Client: The target is the molybdopterin converting factor small subunit from Nocardia.

Target sequence: MTVRFVLPPSWPTLVGADLSELSTQATTIGQALTWLVDQHPIFGERIFDGERLAPWTIVCLNNTHILDLDTPIPAGDHELQIIPALVGG

Starting binder sequence: SNFSKKETRNAYEKFKKAFEEYGYSIEDYIKNGPKALSKKAQDDFQKIFKKFSTKDAEIFSEMLQ

The predicted pose of the binder on its target:
Amino acid sequence: MTVRFVLPPSWPTLVGADLSELSTQATTIGQALTWLVDQHPIFGERIFDGERLAPWTIVCLNNTHILDLDTPIPAGDHELQIIPALVGG
Amino acid sequence: SNFSKKETRNAYEKFKKAFEEYGYSIEDYIKNGPKALSKKAQDDFQKIFKKFSTKDAEIFSEMLQ
């Protein structure tokens, strides 16, 4: 139900804002990530490659790696972590 | 950094071994990035990344920053 974001430490610096308490309600991973990009469009190219998850961006629901944006988010509170594997960005 | 030198070296070696097992160089990945690579290579990297714990992935990501 509620998804709290855990973002890379460098991302708050990119936007000059405190991102420590971002959360949303979402039913799929893609919905949650779309919400995040709507809040901060600069993250769009780091998260998405066209209509799919960027291949260099690791996304974990709690401690489970997610590859499919249509992955449903179960009931309860969740943590969605974004871990970029890209140099020079 | 949130991780010790030993933790960083251990995570690096795990990723390096996994890259090499798929036929890729981690050094080339770090130098050149994944965007210029073929779709097959990009798909292989997703499979490589899936094999690692969230902690190891965080350590690797921090090394790239």

Consultant: All the structures and binding effects discussed here are predictions, not measurements.

Client: Would ordering F49L give me a better binder than I have now?

Consultant: No, a worse one is predicted. In helix 3, the binder's F49 rests against target I58 and A85, and its backbone hydrogen-bonds to target H65. Leucine keeps that packing and adds target W56, but loses the hydrogen bond. The larger ring may seat the helix better.

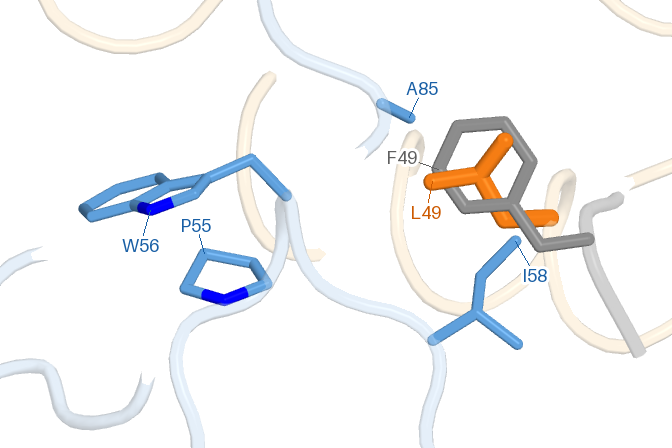
F49L near target W56, I58 and A85, with the old side chain gray, the new one orange and target residues blue. These views use one predicted model apiece and draw its polar contacts as dashes; only those that persist from model to model count as bonds in the text.

Client: Could F49I with T54F boost affinity?

Consultant: No, predicted binding drops sharply. These replace the binder's contacts with target I58 and A85 at position 49 and with target C60 at position 54. The variant has no reliable placement on the target, so I can't describe new contacts or blame either change alone.

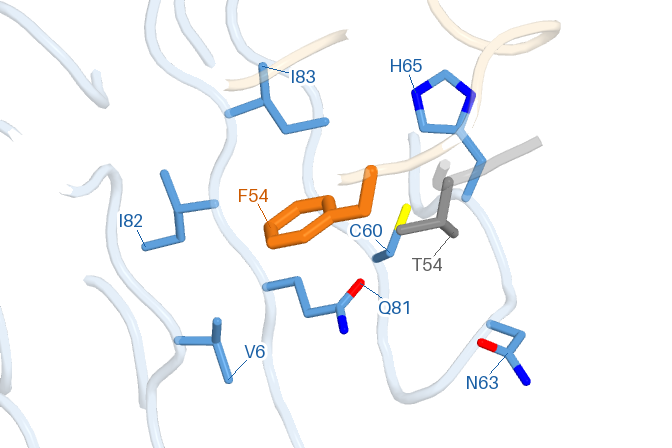
T54F beside target C60, N63, H65, Q81 and I83.

Client: Rank a design with I30R, K35L and D43Q against the current lead.

Consultant: The lead is predicted to bind far more strongly. Binder I30 only grazes target V87 and binder K35 has no consistent partner, but D43 forms a salt bridge with target R52. Removing that negative charge is a plausible cost, though three changes and an uncertain pose leave it unproven.

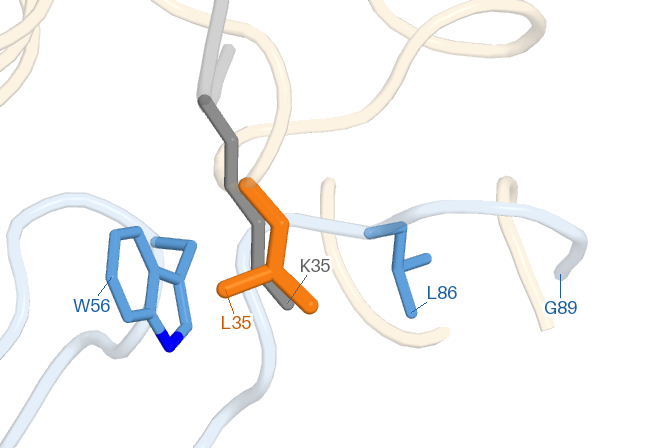
K35L with target W56, L86 and G89.

Client: If we make S61Y, do we lose affinity?

Consultant: Yes, modelled affinity falls steeply. The binder's S61, in helix 4, hydrogen-bonds to the backbone of target P84. Tyrosine is probably too bulky for such a close approach, and no dependable bound arrangement emerges.

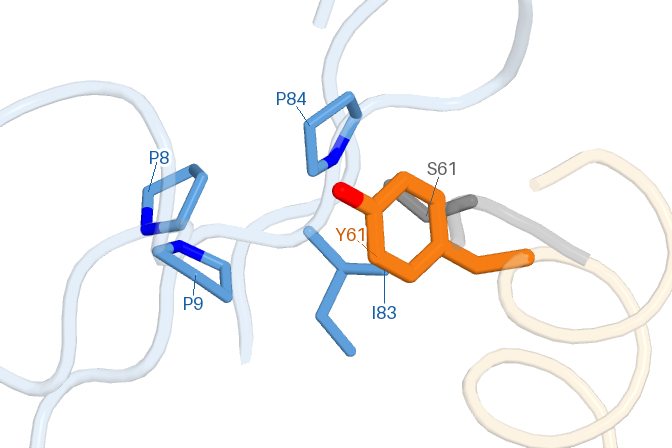
S61Y with target P8, P9, I83 and P84.

Client: Would Y29V, K50H and T54H make a better binder?

Consultant: No, the prediction is much worse, with no clear pose. In helix 2, binder Y29 both lies against target A85 and hydrogen-bonds to its backbone; valine has neither the reach nor the hydroxyl. The histidines also replace residues touching target L67 and C60, so the blame may be shared.

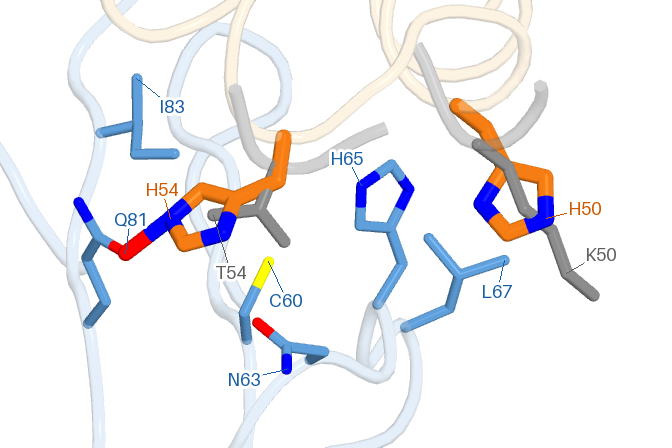
T54H and K50H near target C60, H65 and L67.

Client: Could K35V, F49I and F52Q strengthen binding?

Consultant: No, they are expected to weaken it greatly, and the complex is uncertain. In the lead, binder F49 and loop residue F52 both make backbone hydrogen bonds to target H65. Removing their rings may unsettle that stretch, along with its packing against target I58 and A85.

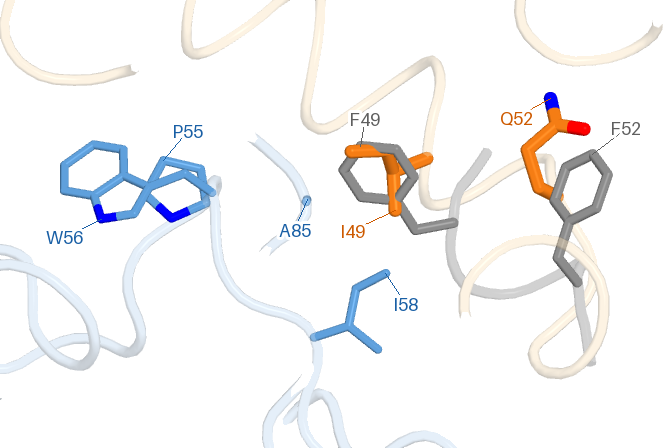
F49I and F52Q with target P55, W56, I58 and A85.

Client: Which should bind more strongly, K50R with L64E or the current lead?

Consultant: The lead, by a wide predicted margin. Arginine preserves the charge beside target L67, but L64E puts an acid where the binder's leucine meets nonpolar target A85, L86 and V87. Burying a charge there is probably costly, although the variant can't be placed reliably.

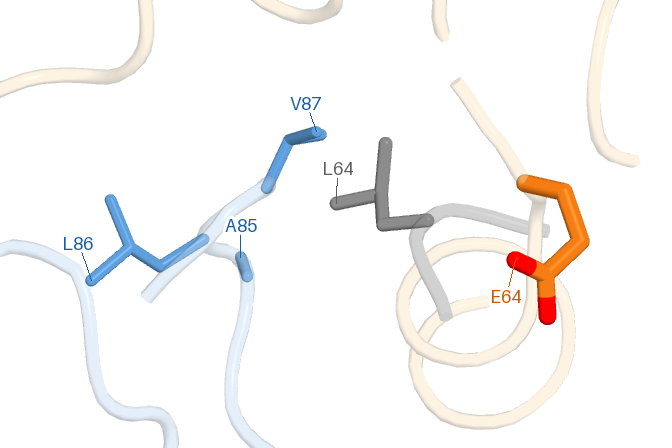
L64E laid onto the earlier design's pose, beside target A85, L86 and V87.

Client: Do we lose affinity with P34M, D43G and L64M?

Consultant: Yes, a great deal in the prediction, and the pose is unresolved. The binder gives up a loop proline against target W56 and L86, the acid paired with target R52, and the leucine against target A85 to V87. Glycine may also loosen helix 3. Any of these could contribute.

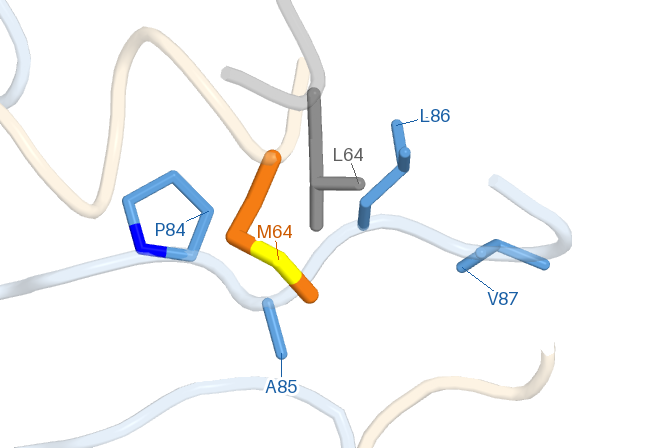
L64M with target P84, A85, L86 and V87.

Client: Would ordering L64V alone get me a better binder?

Consultant: No, it is predicted to be worse. Valine is still nonpolar, but it is shorter and less comfortable in a helix, so it may cover target A85, L86 and V87 poorly. There is no trustworthy pose to confirm that.

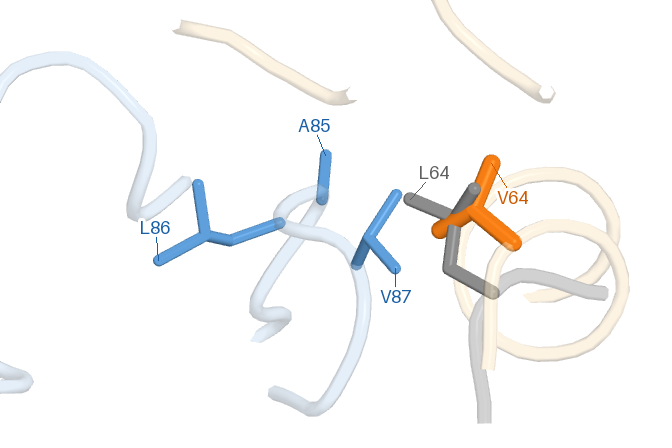
L64V beside target A85, L86 and V87.

Client: Could S61G with L64F boost binding?

Consultant: No, computed binding is far weaker, without a settled pose. Glycine removes the hydroxyl that bonds to target P84, while phenylalanine may crowd the neighboring target A85 to V87. The starting design remains the current lead.

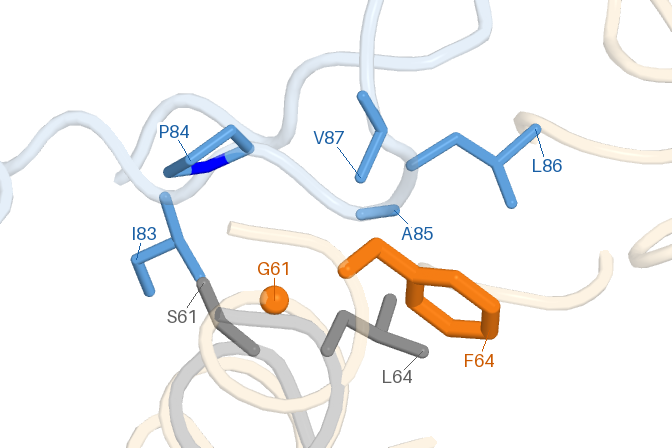
L64F and S61G along target I83 to V87.

Client: How does A57L with E58L rank against the current lead?

Consultant: The variant appears far stronger in the prediction, so both changes carry forward. Binder A57 touches target I83, whereas L57 reaches target I58. Binder L58 lies against target Q81 and I83 but gives up the hydrogen bond to Q81.

Elsewhere, binder K35 and S61 gain packing with target L86 and P84, respectively, while binder F49 loses its bond to target H65 and binder F60 leaves target A85. Better coverage of the target's nonpolar strand residues may explain the gain, but neither leucine can take sole credit.

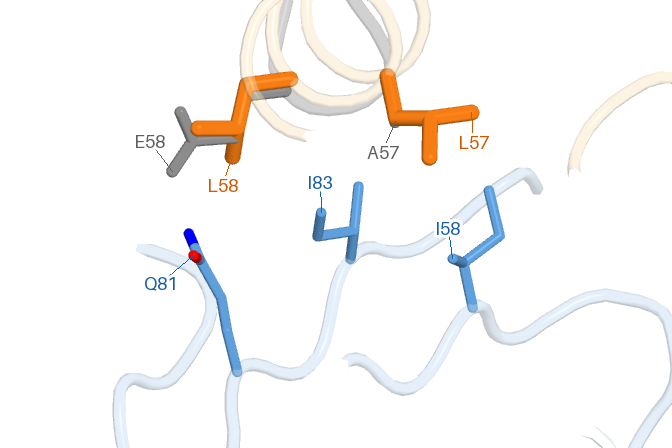
E58L and A57L with target I58, Q81 and I83.

Client: If we make Q42M and Q65E, does affinity fall?

Consultant: Yes, predicted affinity falls sharply. In this lead, binder Q42 hydrogen-bonds to target R52 and touches target P55; methionine keeps only the P55 contact. Binder K35 also loses target W56 and L86. The binder's residue 65 only skims the target either way, so the lost polar bond is the likelier cause.

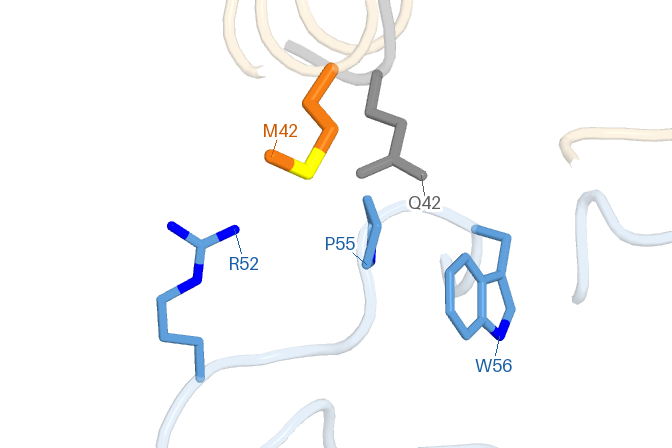
Q42M with target R52, P55 and W56.

Client: Would Y29K with L57M be a better binder to order?

Consultant: No, it is modelled as much worse, with no convincing placement. Lysine removes the ring and hydroxyl that engage target A85, and methionine replaces the leucine at target I58 with a more flexible chain. Either could hurt.

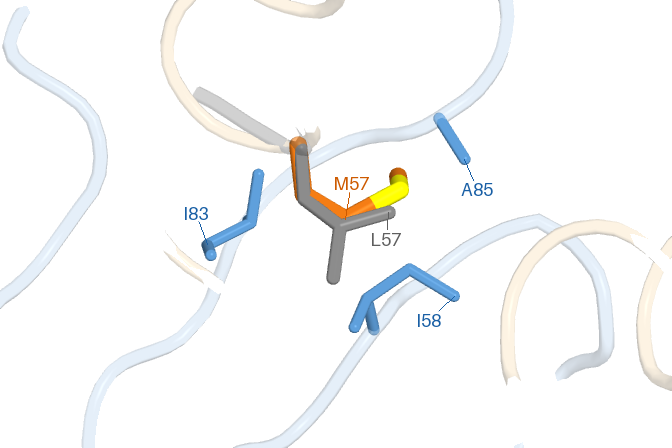
L57M near target I58, I83 and A85.

Client: Could Y29F and L64I raise affinity?

Consultant: No, they are predicted to reduce it greatly. Binder F29 still touches target A85 but lacks the hydroxyl to bond with its backbone. Binder I64 still meets target A85 and L86, but loses the backbone hydrogen bond that L64 makes to target G88. Packing alone seems insufficient, though I can't say which bond matters more.

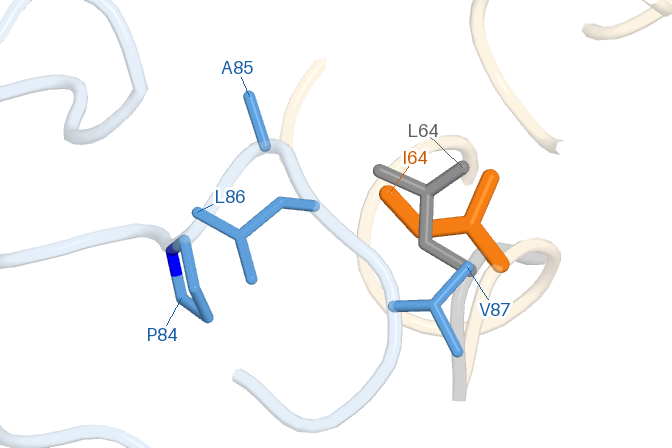
L64I with target P84, A85, L86 and V87.

Client: Rank S61G alone against the current lead.

Consultant: The lead binds far more strongly in the prediction. The binder's serine nestles against target P84 and hydrogen-bonds to its backbone, while glycine hardly reaches target I83 or P84. This isolates the serine's value, which probably comes from that bond and perhaps from a steadier helix.

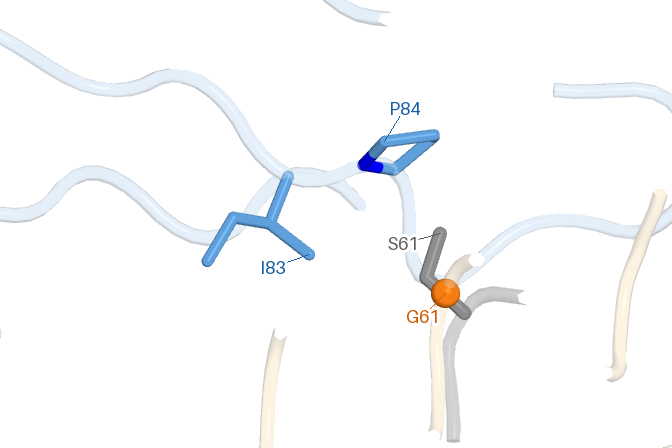
S61G beside target I83 and P84.

Client: If we make E62D, do we lose affinity?

Consultant: No, we gain predicted affinity, and E62D joins the lead. Neither acid has a lasting target contact from this spot in helix 4, so local contacts don't explain it. Elsewhere, binder Q46 gains hydrogen bonds to target H65 and the target T57 backbone, and binder K50 gains one to the H65 backbone, while binder L58 loses target Q81. The binder may settle a little differently.

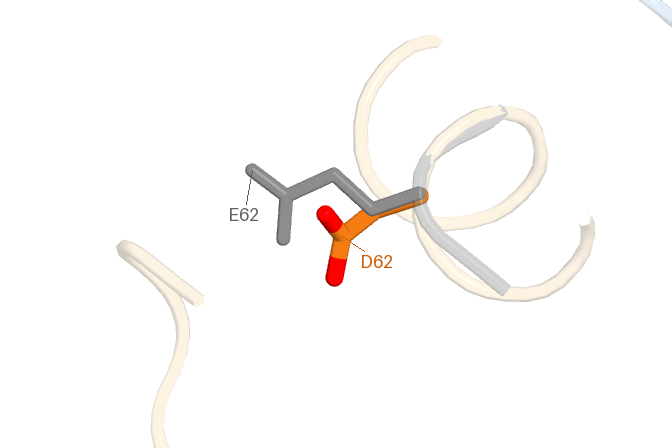
E62D, with no target residue close enough to be drawn.

Client: Would ordering K50T, F52M and T54I improve on what I have?

Consultant: No, the expected result is a worse binder. Binder I54 fits against target C60 and N63, which threonine only brushes. But T50 loses the lysine's hydrogen bonds and packing with target H65, and binder residue 52 has no stable target contact either way. Binder Q42 and D43 also lose their bonds to target R52, and binder Y29 its packing with target A85. Those losses seem to outweigh the gain.

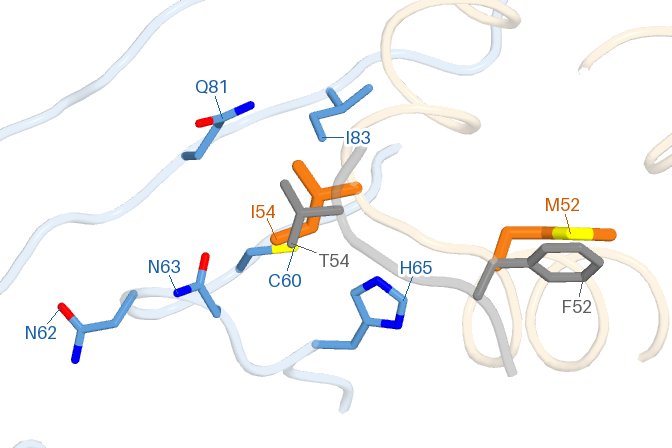
T54I and F52M with target C60, N63, H65 and I83.

Client: Could I30V, T54M and L57F boost binding?

Consultant: No, modelled binding is much weaker. Binder residue 30 still just grazes target V87, M54 meets target C60 and N63, and F57 adds target H65 to I58 and I83. Binder K50 gains target L67 but loses a backbone bond to H65, binder Q42 loses its bond to target R52, and binder K35 leaves target L86. The bulkier side chains may push the binder out of register.

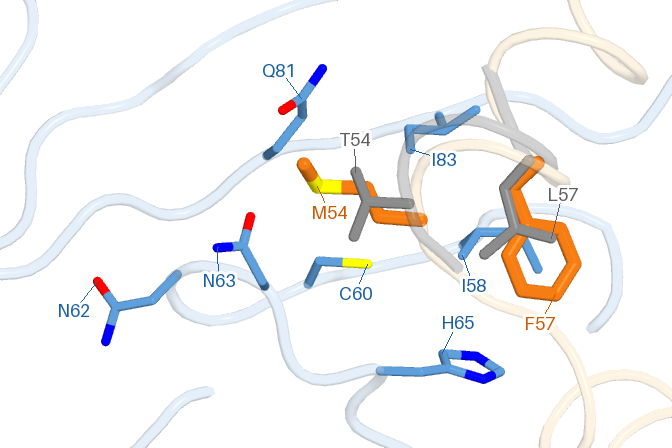
T54M and L57F among target I58, C60, N63, H65 and I83.

Client: Which should bind more strongly, the current lead or a design with K50T, T54I and L58E?

Consultant: The variant is predicted to be stronger and becomes the lead. Binder T50 gives up lysine's side-chain bond to target H65, but keeps the backbone bond and packing and adds target L67. Binder I54 turns glancing contacts into packing with target C60 and I83. Binder E58 trades I83 packing for a hydrogen bond to target Q81, while binder P34 loses target L86.

K50T and T54I lose when combined with F52M, so restoring the glutamate, keeping F52, or both seem to make the difference.

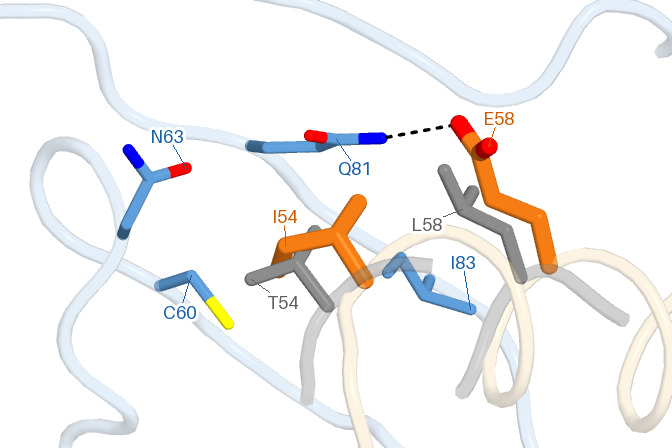
T54I and L58E with target C60, N63, Q81 and I83.

Client: Which design is best overall?

Consultant: It is this one: SNFSKKETRNAYEKFKKAFEEYGYSIEDYIKNGPKALSKKAQDDFQKIFTKFSIKDLEIFSDMLQ

It carries K50T, T54I, A57L and E62D, with the binder's original E58 restored. It is predicted to bind far better than the start, and its modelled interface is confident.

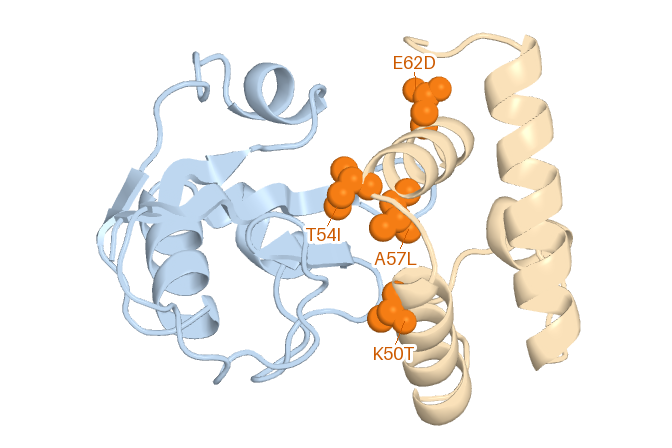
The whole final complex, with the target pale blue, the binder pale orange and side chains that differ from the start as orange spheres.

Client: What does this target want from a binder?

Consultant: The predictions favor nonpolar cover over the target's strand residues I58, C60 and I83, supplied by the binder's aromatic F49 and medium-sized, branched I54 and L57. Along target P84 to G88, they favor packing combined with hydrogen bonds to the backbone: tyrosine at binder position 29, serine at 61 and leucine at 64.

Around that core, the favored design pairs binder Q42 and D43 with target R52, binder Q46 with the backbone of target P55 and T57, binder T50 with target H65 and L67, and binder E58 with target Q81. Binder P34 and K35 cover target W56, and binder D62 seems to help indirectly.

Single changes argue against glycine or tyrosine at binder position 61, valine at 64 and leucine at 49. Less certainly, combined changes argue against removing the binder's Y29 hydroxyl, replacing its F52, putting a charge at 64 or aromatic rings at 54 and 57, and stripping target R52 of its polar partners.